Client: A phenylalanine sits at the heart of the largely helical site on this target, an XRE family transcriptional regulator from Bacillota.

The target sequence is: MIKTKNISEMLTSLIEEYRFNKNTLSKYLEITEETIDGVVMGNVECLLDDPALRLKILSKAGFLYFGAIEDKDRQLSGFLEVLVSYHGISKLTIAKMAGVEENDIDRLLVNPPEKIEIEVKYKIAVTVMELRFWLKDCESPI

The starting minibinder is: GYIDDYIDFQFEAAIESLQKDPDLSKKEIFEHLIDFFYDFFKYMGMPKSYDETIEIVKELLRKHDLEEYIKEQ

How does it sit there?

Consultant: Its first two helices line the site, with binder Tyr6, Phe40, Tyr43 and Met44 around that phenylalanine, target Phe63. Every structure and binding outcome here is a computer prediction, not a measurement. All mutations are in the binder, and each mutant is built on and compared with the current lead, the best design so far.

Client: What do Ile3→Phe and Phe9→Lys do in the first helix?

Consultant: They are predicted to strengthen binding, making this mutant the current lead. Ile3 only grazed the target, whereas Phe3 lies against target Gly78, Phe79 and Val82. Glycine has no side chain, leaving room for a ring. Lys9 gives up the old packing on target Ile2, Met10, Tyr65 and Phe66, so Phe3 is the likelier source of the gain.

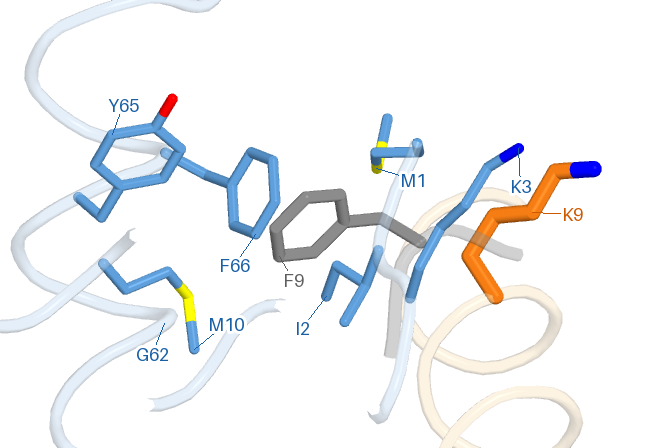
Phe9→Lys near target Ile2, Met10, Tyr65 and Phe66, with the old side chain gray, the new one orange and target residues blue. Dashes in these pictures mark polar contacts in a single prediction; the text goes by what most predictions agree on, which may be fewer bonds.

Client: What about Lys9→Arg and Ser17→Asp, plus Glu28→Gln in the second helix?

Consultant: Predicted binding strengthens, and all three carry forward. Lys9 had no stable partner, but Arg9 touches target Ile2 and forms a salt bridge with Glu70. Asp17 turns serine's hydrogen bond to target Arg54 into another salt bridge. Complementary charges probably help, while position 28 makes no lasting contact either way.

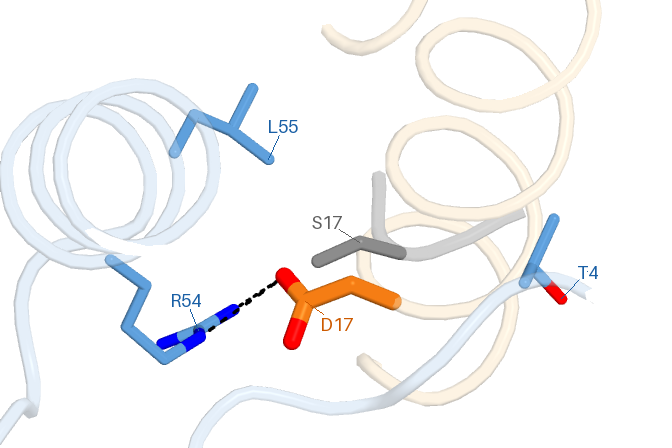
Ser17→Asp beside target Arg54 and Leu55.

Client: And Tyr2→Ser, with Pro47→Gln in the loop after the second helix?

Consultant: This mutant is predicted to weaken binding sharply. Tyr2 covered target Glu70, Arg74, Gln75 and Gly78, while little serine offers only a backbone hydrogen bond to Glu81. Gln47 loses proline's contacts with target Tyr86, and binder Phe3 slips off target Gly78 and Phe79.

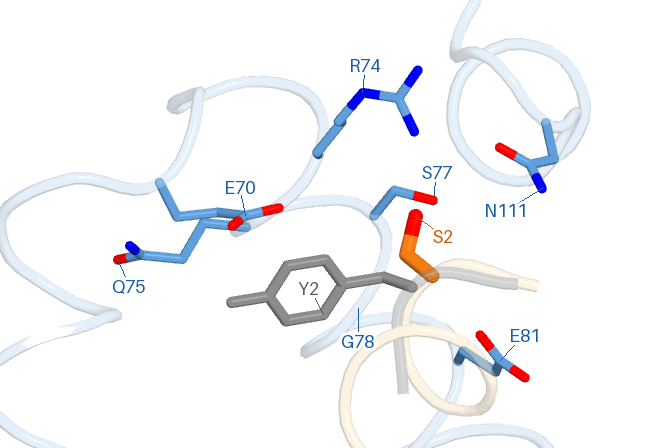
Tyr2→Ser among target Glu70, Arg74, Gln75, Gly78 and Glu81.

Client: How do Tyr6→His, Asp17→Glu and Tyr43→Phe fare?

Consultant: The prediction is weaker binding. His6 still lies against target Phe63 and Phe66 but lacks tyrosine's hydrogen bonds to the backbone of Gly62 and Phe63. Glu17 keeps the salt bridge to target Arg54 but loses packing there and on Leu55. Phe43 retains the contacts with target Lys60 and Phe63, so suspicion falls on the other two mutations.

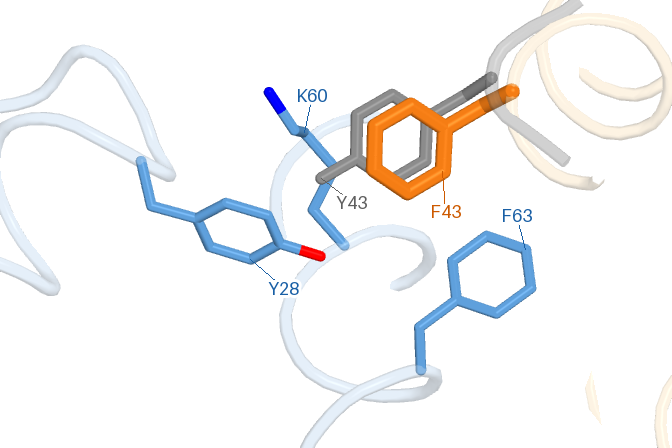
Tyr43→Phe near target Tyr28, Lys60 and Phe63.

Client: Suppose we combine Arg9→Lys with Met44→Ala in the second helix?

Consultant: That is expected to weaken binding. Lys9 still reaches target Ile2 and Glu70, and Ala44 still touches target Phe63 and bonds through its backbone to Arg132. With the same partners throughout, the contacts don't explain the drop.

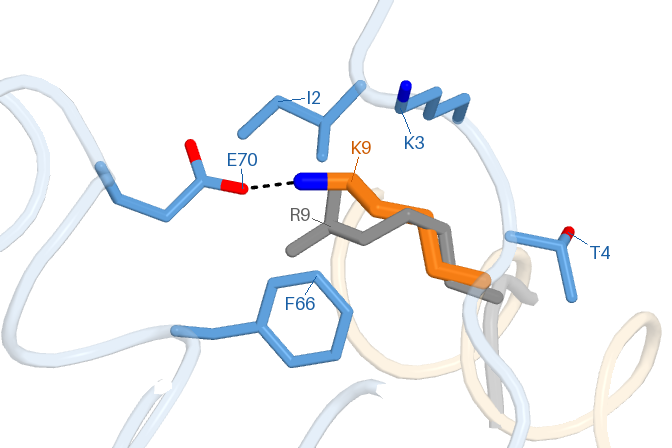
Arg9→Lys near target Ile2 and Glu70.

Client: What happens with Tyr43→Asp and Pro47→Gly?

Consultant: They are predicted to strengthen binding, giving a new current lead. Asp43 keeps target Phe63 but lets go of Lys60, and Gly47 only brushes target Tyr86, which proline gripped. Elsewhere, binder Arg9, Gln10 and His32 pick up target Phe66, the Leu58 backbone and Ala52, respectively. A flexible glycine may let the binder settle differently, though neither mutation is tested alone.

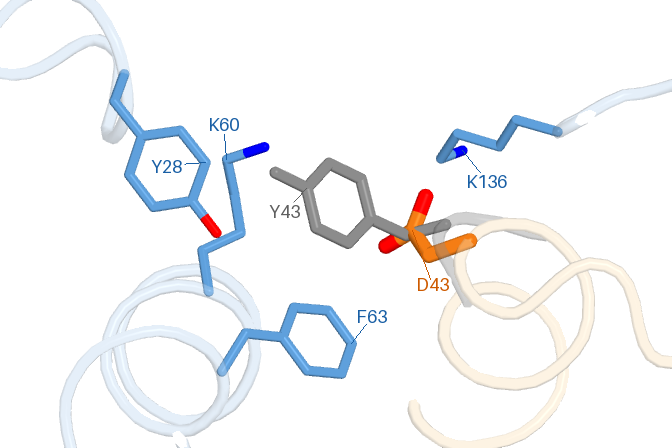
Tyr43→Asp near target Lys60 and Phe63.

Client: And Asp21→Glu, between the helices, with Phe36→Val in the second?

Consultant: Modelled binding becomes much weaker. Glu21 preserves the salt bridge to target Arg54. Phe36, however, spanned target Leu55, Leu58 and Ser59, and valine reaches only Leu55. It is probably too short for this patch.

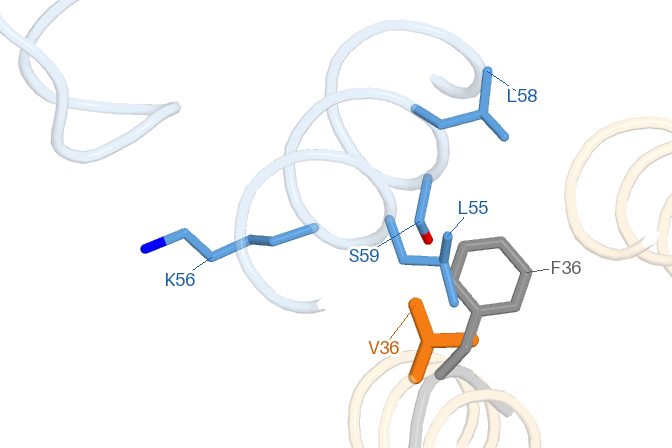
Phe36→Val opposite target Leu55, Leu58 and Ser59.

Client: What of Asp5→Phe, Ala14→Glu and Met44→Phe?

Consultant: Together they are predicted to weaken binding severely. No reliable bound arrangement emerges, so the new contacts are unknown. Phenylalanine cannot replace Asp5's salt bridge to target Arg74, and Glu14 could bring charge near target Leu55 and Leu58. Met44 had rested against target Phe63 and Phe79. Any of the three might be responsible.

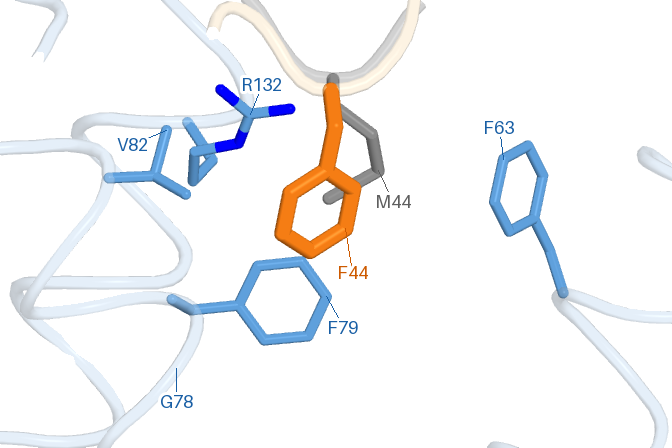
Met44→Phe with target Phe63, Phe79 and Arg132.

Client: How about Ala13→Asn and Met44→Gln, with Lys48→Arg in the loop?

Consultant: Expect a large weakening of binding. Asn13 adds target Thr4, and Arg48 grips target Tyr86, which lysine hardly met. But polar Gln44 loses target Phe79, and binder Gln10 and Phe36 both leave target Leu58. Asparagine may fit poorly against that leucine, where alanine sat.

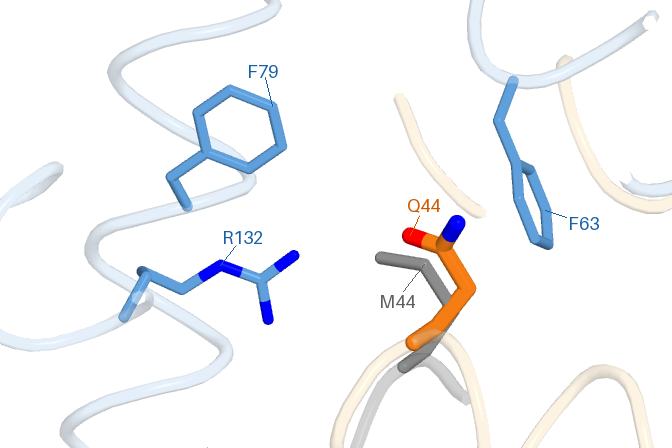
Met44→Gln near target Phe63, Phe79 and Arg132.

Client: And Gln10→Ile in the first helix, with Met46→Val in the loop?

Consultant: The pair greatly weakens predicted binding. Isoleucine's side chain cannot make glutamine's hydrogen bond to the target Leu58 backbone. Val46 still meets target Tyr86, but binder Phe3 leaves target Gly78 and Phe79, and binder Asp5 loses target Arg74, suggesting that the first helix shifts.

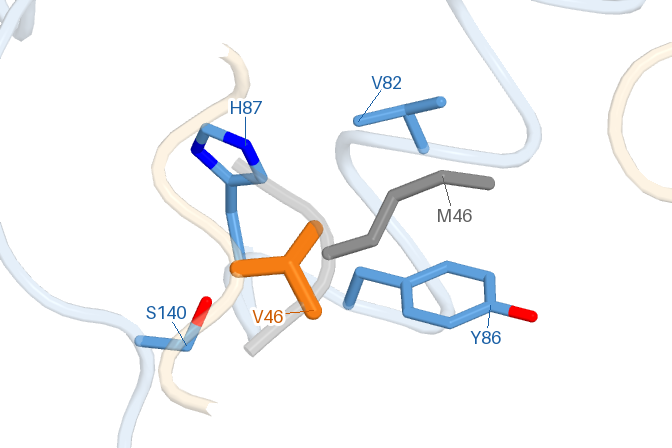
Met46→Val near target Val82 and Tyr86.

Client: What do Arg9→Tyr and Phe36→Trp give?

Consultant: They give weaker binding in the prediction. Tyr9 reaches target Met10 and the Lys5 backbone but forfeits the Glu70 salt bridge. Trp36 adds hydrogen bonds to target Ser59 and the Leu55 backbone while losing Leu58. The new bonds apparently don't cover the losses.

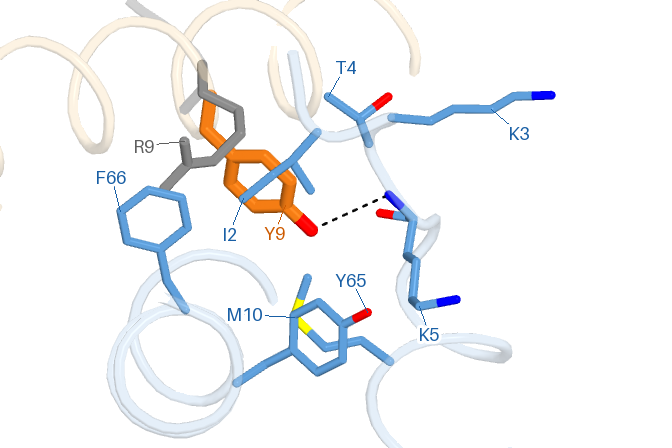
Arg9→Tyr among target Ile2, Thr4, Lys5, Met10 and Phe66.

Client: What if we take Tyr2→Met, Phe3→Tyr and Ala13→Phe?

Consultant: Binding is predicted to weaken considerably. Met2 keeps only target Arg74 from tyrosine's broad footprint. Tyr3 loses target Phe79, perhaps because its hydroxyl suits that oily spot poorly. Bulky Phe13 still touches target Leu58, but binder Gln10 and Phe36 no longer do.

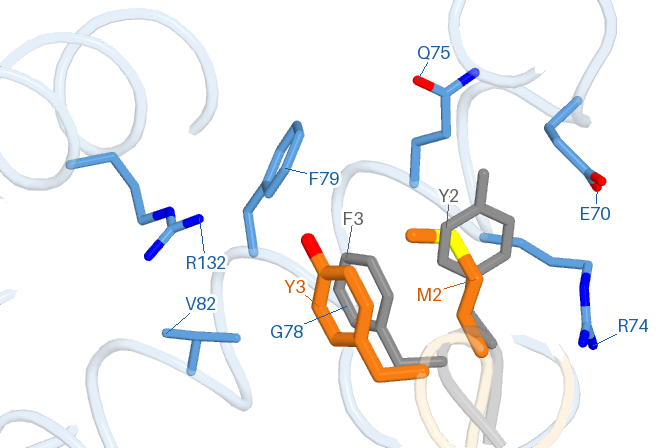
Tyr2→Met and Phe3→Tyr near target Arg74, Gly78, Phe79 and Val82.

Client: And Tyr2→Trp, Ala14→Ser and Phe36→Glu?

Consultant: These should, by prediction, weaken binding a great deal. Trp2 hydrogen bonds to target Glu70 but misses Gln75 and Gly78. Ser14, like alanine, scarcely makes contact. Glu36 retains only target Leu55, and a charge is probably a poor partner for that leucine.

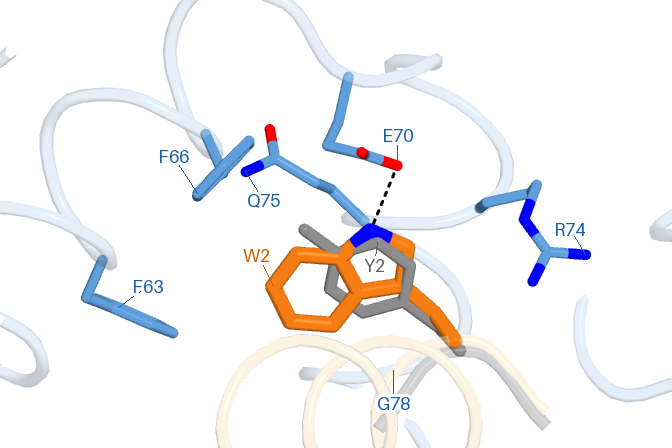
Tyr2→Trp near target Glu70, Arg74, Gln75 and Gly78.

Client: How does Phe3→Met with Met46→Phe compare?

Consultant: Its computed binding is far weaker. Met3 keeps target Gly78 and Val82 but trades Phe79 for Glu81, so a flexible chain seems a poor substitute for the ring. Phe46 adds target Val82 to Tyr86, yet binder Gln10 and Ala13 lose target Leu58.

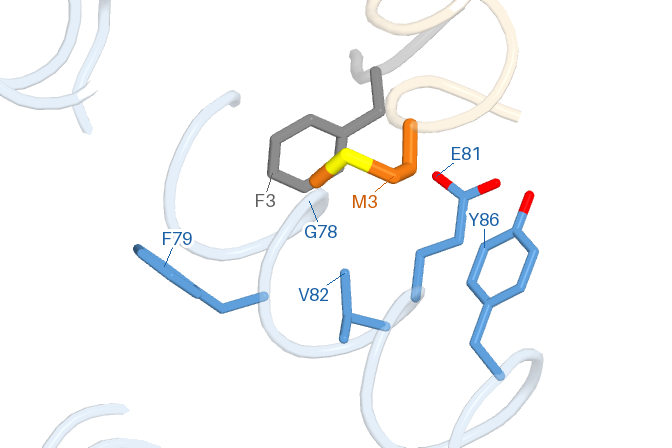
Phe3→Met near target Gly78, Phe79, Glu81 and Val82.

Client: What about Asp17→Tyr and Met44→Phe, with Gly45→Leu in the loop?

Consultant: The mutant is predicted to weaken binding. Tyr17 turns toward target Ile7 and Leu58, and both positions 17 and 21 lose their salt bridges to target Arg54. Phe44 trades target Phe79 for Ser59 and Lys60, while Leu45 meets target Tyr86 and drops the bond to His87. The lost charge pairs are a plausible cause.

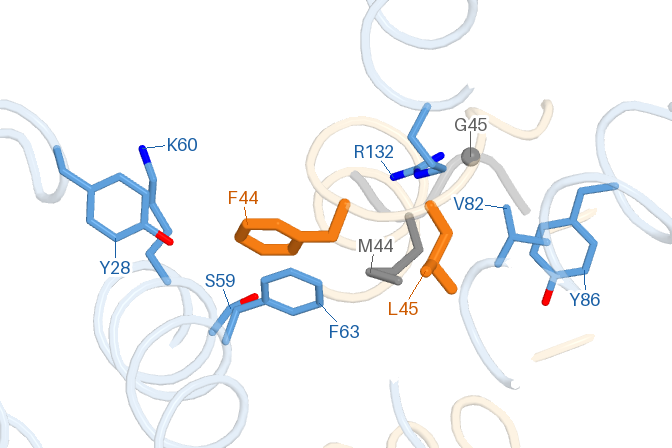
Met44→Phe and Gly45→Leu near target Ser59, Lys60, Phe63, Tyr86 and Arg132.

Client: And Tyr6→Leu with Phe36→Met?

Consultant: This pair is predicted to strengthen binding and becomes the current lead. Leu6 gives up tyrosine's hydrogen bonds but stays against target Phe63 and Phe66, so those bonds are dispensable here. Met36 keeps target Leu55 and Ser59, though not Leu58. Binder Gly1, Tyr2 and Glu12 gain hydrogen bonds to target Arg74, Gln75 and Thr4, respectively, hinting that the slimmer side chains let the first helix seat better.

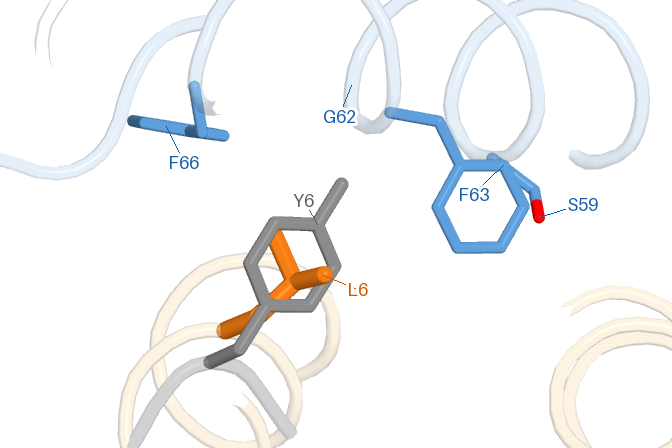
Tyr6→Leu beside target Gly62, Phe63 and Phe66.

Client: What follows from Tyr2→Ile and Arg9→Phe?

Consultant: Weaker binding is predicted. Ile2 abandons target Glu70, Arg74 and Gln75 for Gly78 and Glu81. Phe9 packs widely, adding target Met10 and Tyr65, but cannot pair with Glu70. The extra hydrophobic contact seems not to repay these losses.

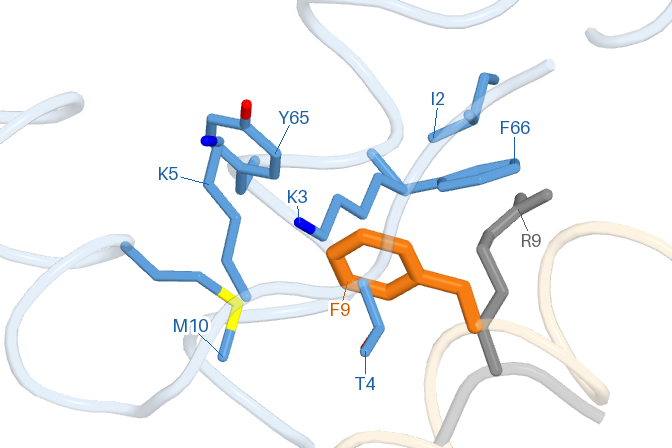
Arg9→Phe among target Ile2, Thr4, Met10, Tyr65 and Phe66.

Client: And Gln10→Phe with Ala13→Lys?

Consultant: They are predicted to weaken binding substantially. Phe10 exchanges the hydrogen bond to target Leu58 for packing on Ser59, Gly62, Phe63 and Phe66. It may crowd binder Leu6, which loses target Phe63. Lys13 puts a long, charged side chain against target Leu58.

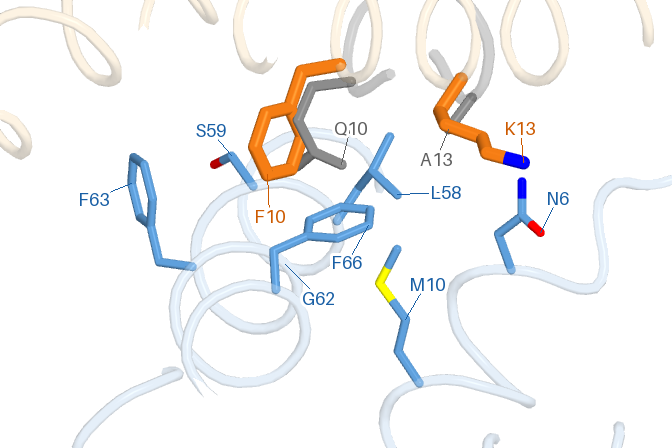
Gln10→Phe and Ala13→Lys near target Leu58, Ser59, Gly62, Phe63 and Phe66.

Client: Which design comes out on top?

Consultant: The mutant that introduced Leu6 and Met36, which also inherits Phe3, Arg9, Asp17, Gln28, Asp43 and Gly47. It is predicted to bind much more strongly than the start, with a confidently modelled interface.

Its sequence is: GYFDDLIDRQFEAAIEDLQKDPDLSKKQIFEHLIDMFYDFFKDMGMGKSYDETIEIVKELLRKHDLEEYIKEQ

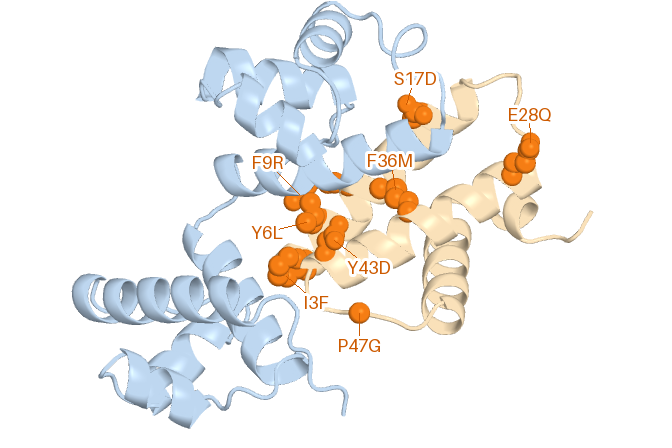
The final complex, with the target pale blue, the binder pale orange and side chains that differ from the start as orange spheres.

Client: So what does this target want?

Consultant: The predictions favor a hydrophobic center: binder Phe3 on target Gly78, Phe79 and Val82, binder Leu6, Phe40 and Met44 around target Phe63, and binder Met36 on target Leu55. Around it they favor matched charges, with binder Asp5 facing target Arg74, Arg9 facing target Glu70, and Asp17 and Asp21 facing target Arg54. They also favor tyrosine at binder position 2, along target Arg74 and Gln75, and glutamine at 10 and alanine at 13 beside target Leu58.

Mutations always come in groups here, so individual preferences are inferences. The predictions argue against replacing Tyr2 or Phe3, putting a hydrophobic residue at 10, enlarging 13, making 36 short or charged, and trading salt bridges for aromatic bulk.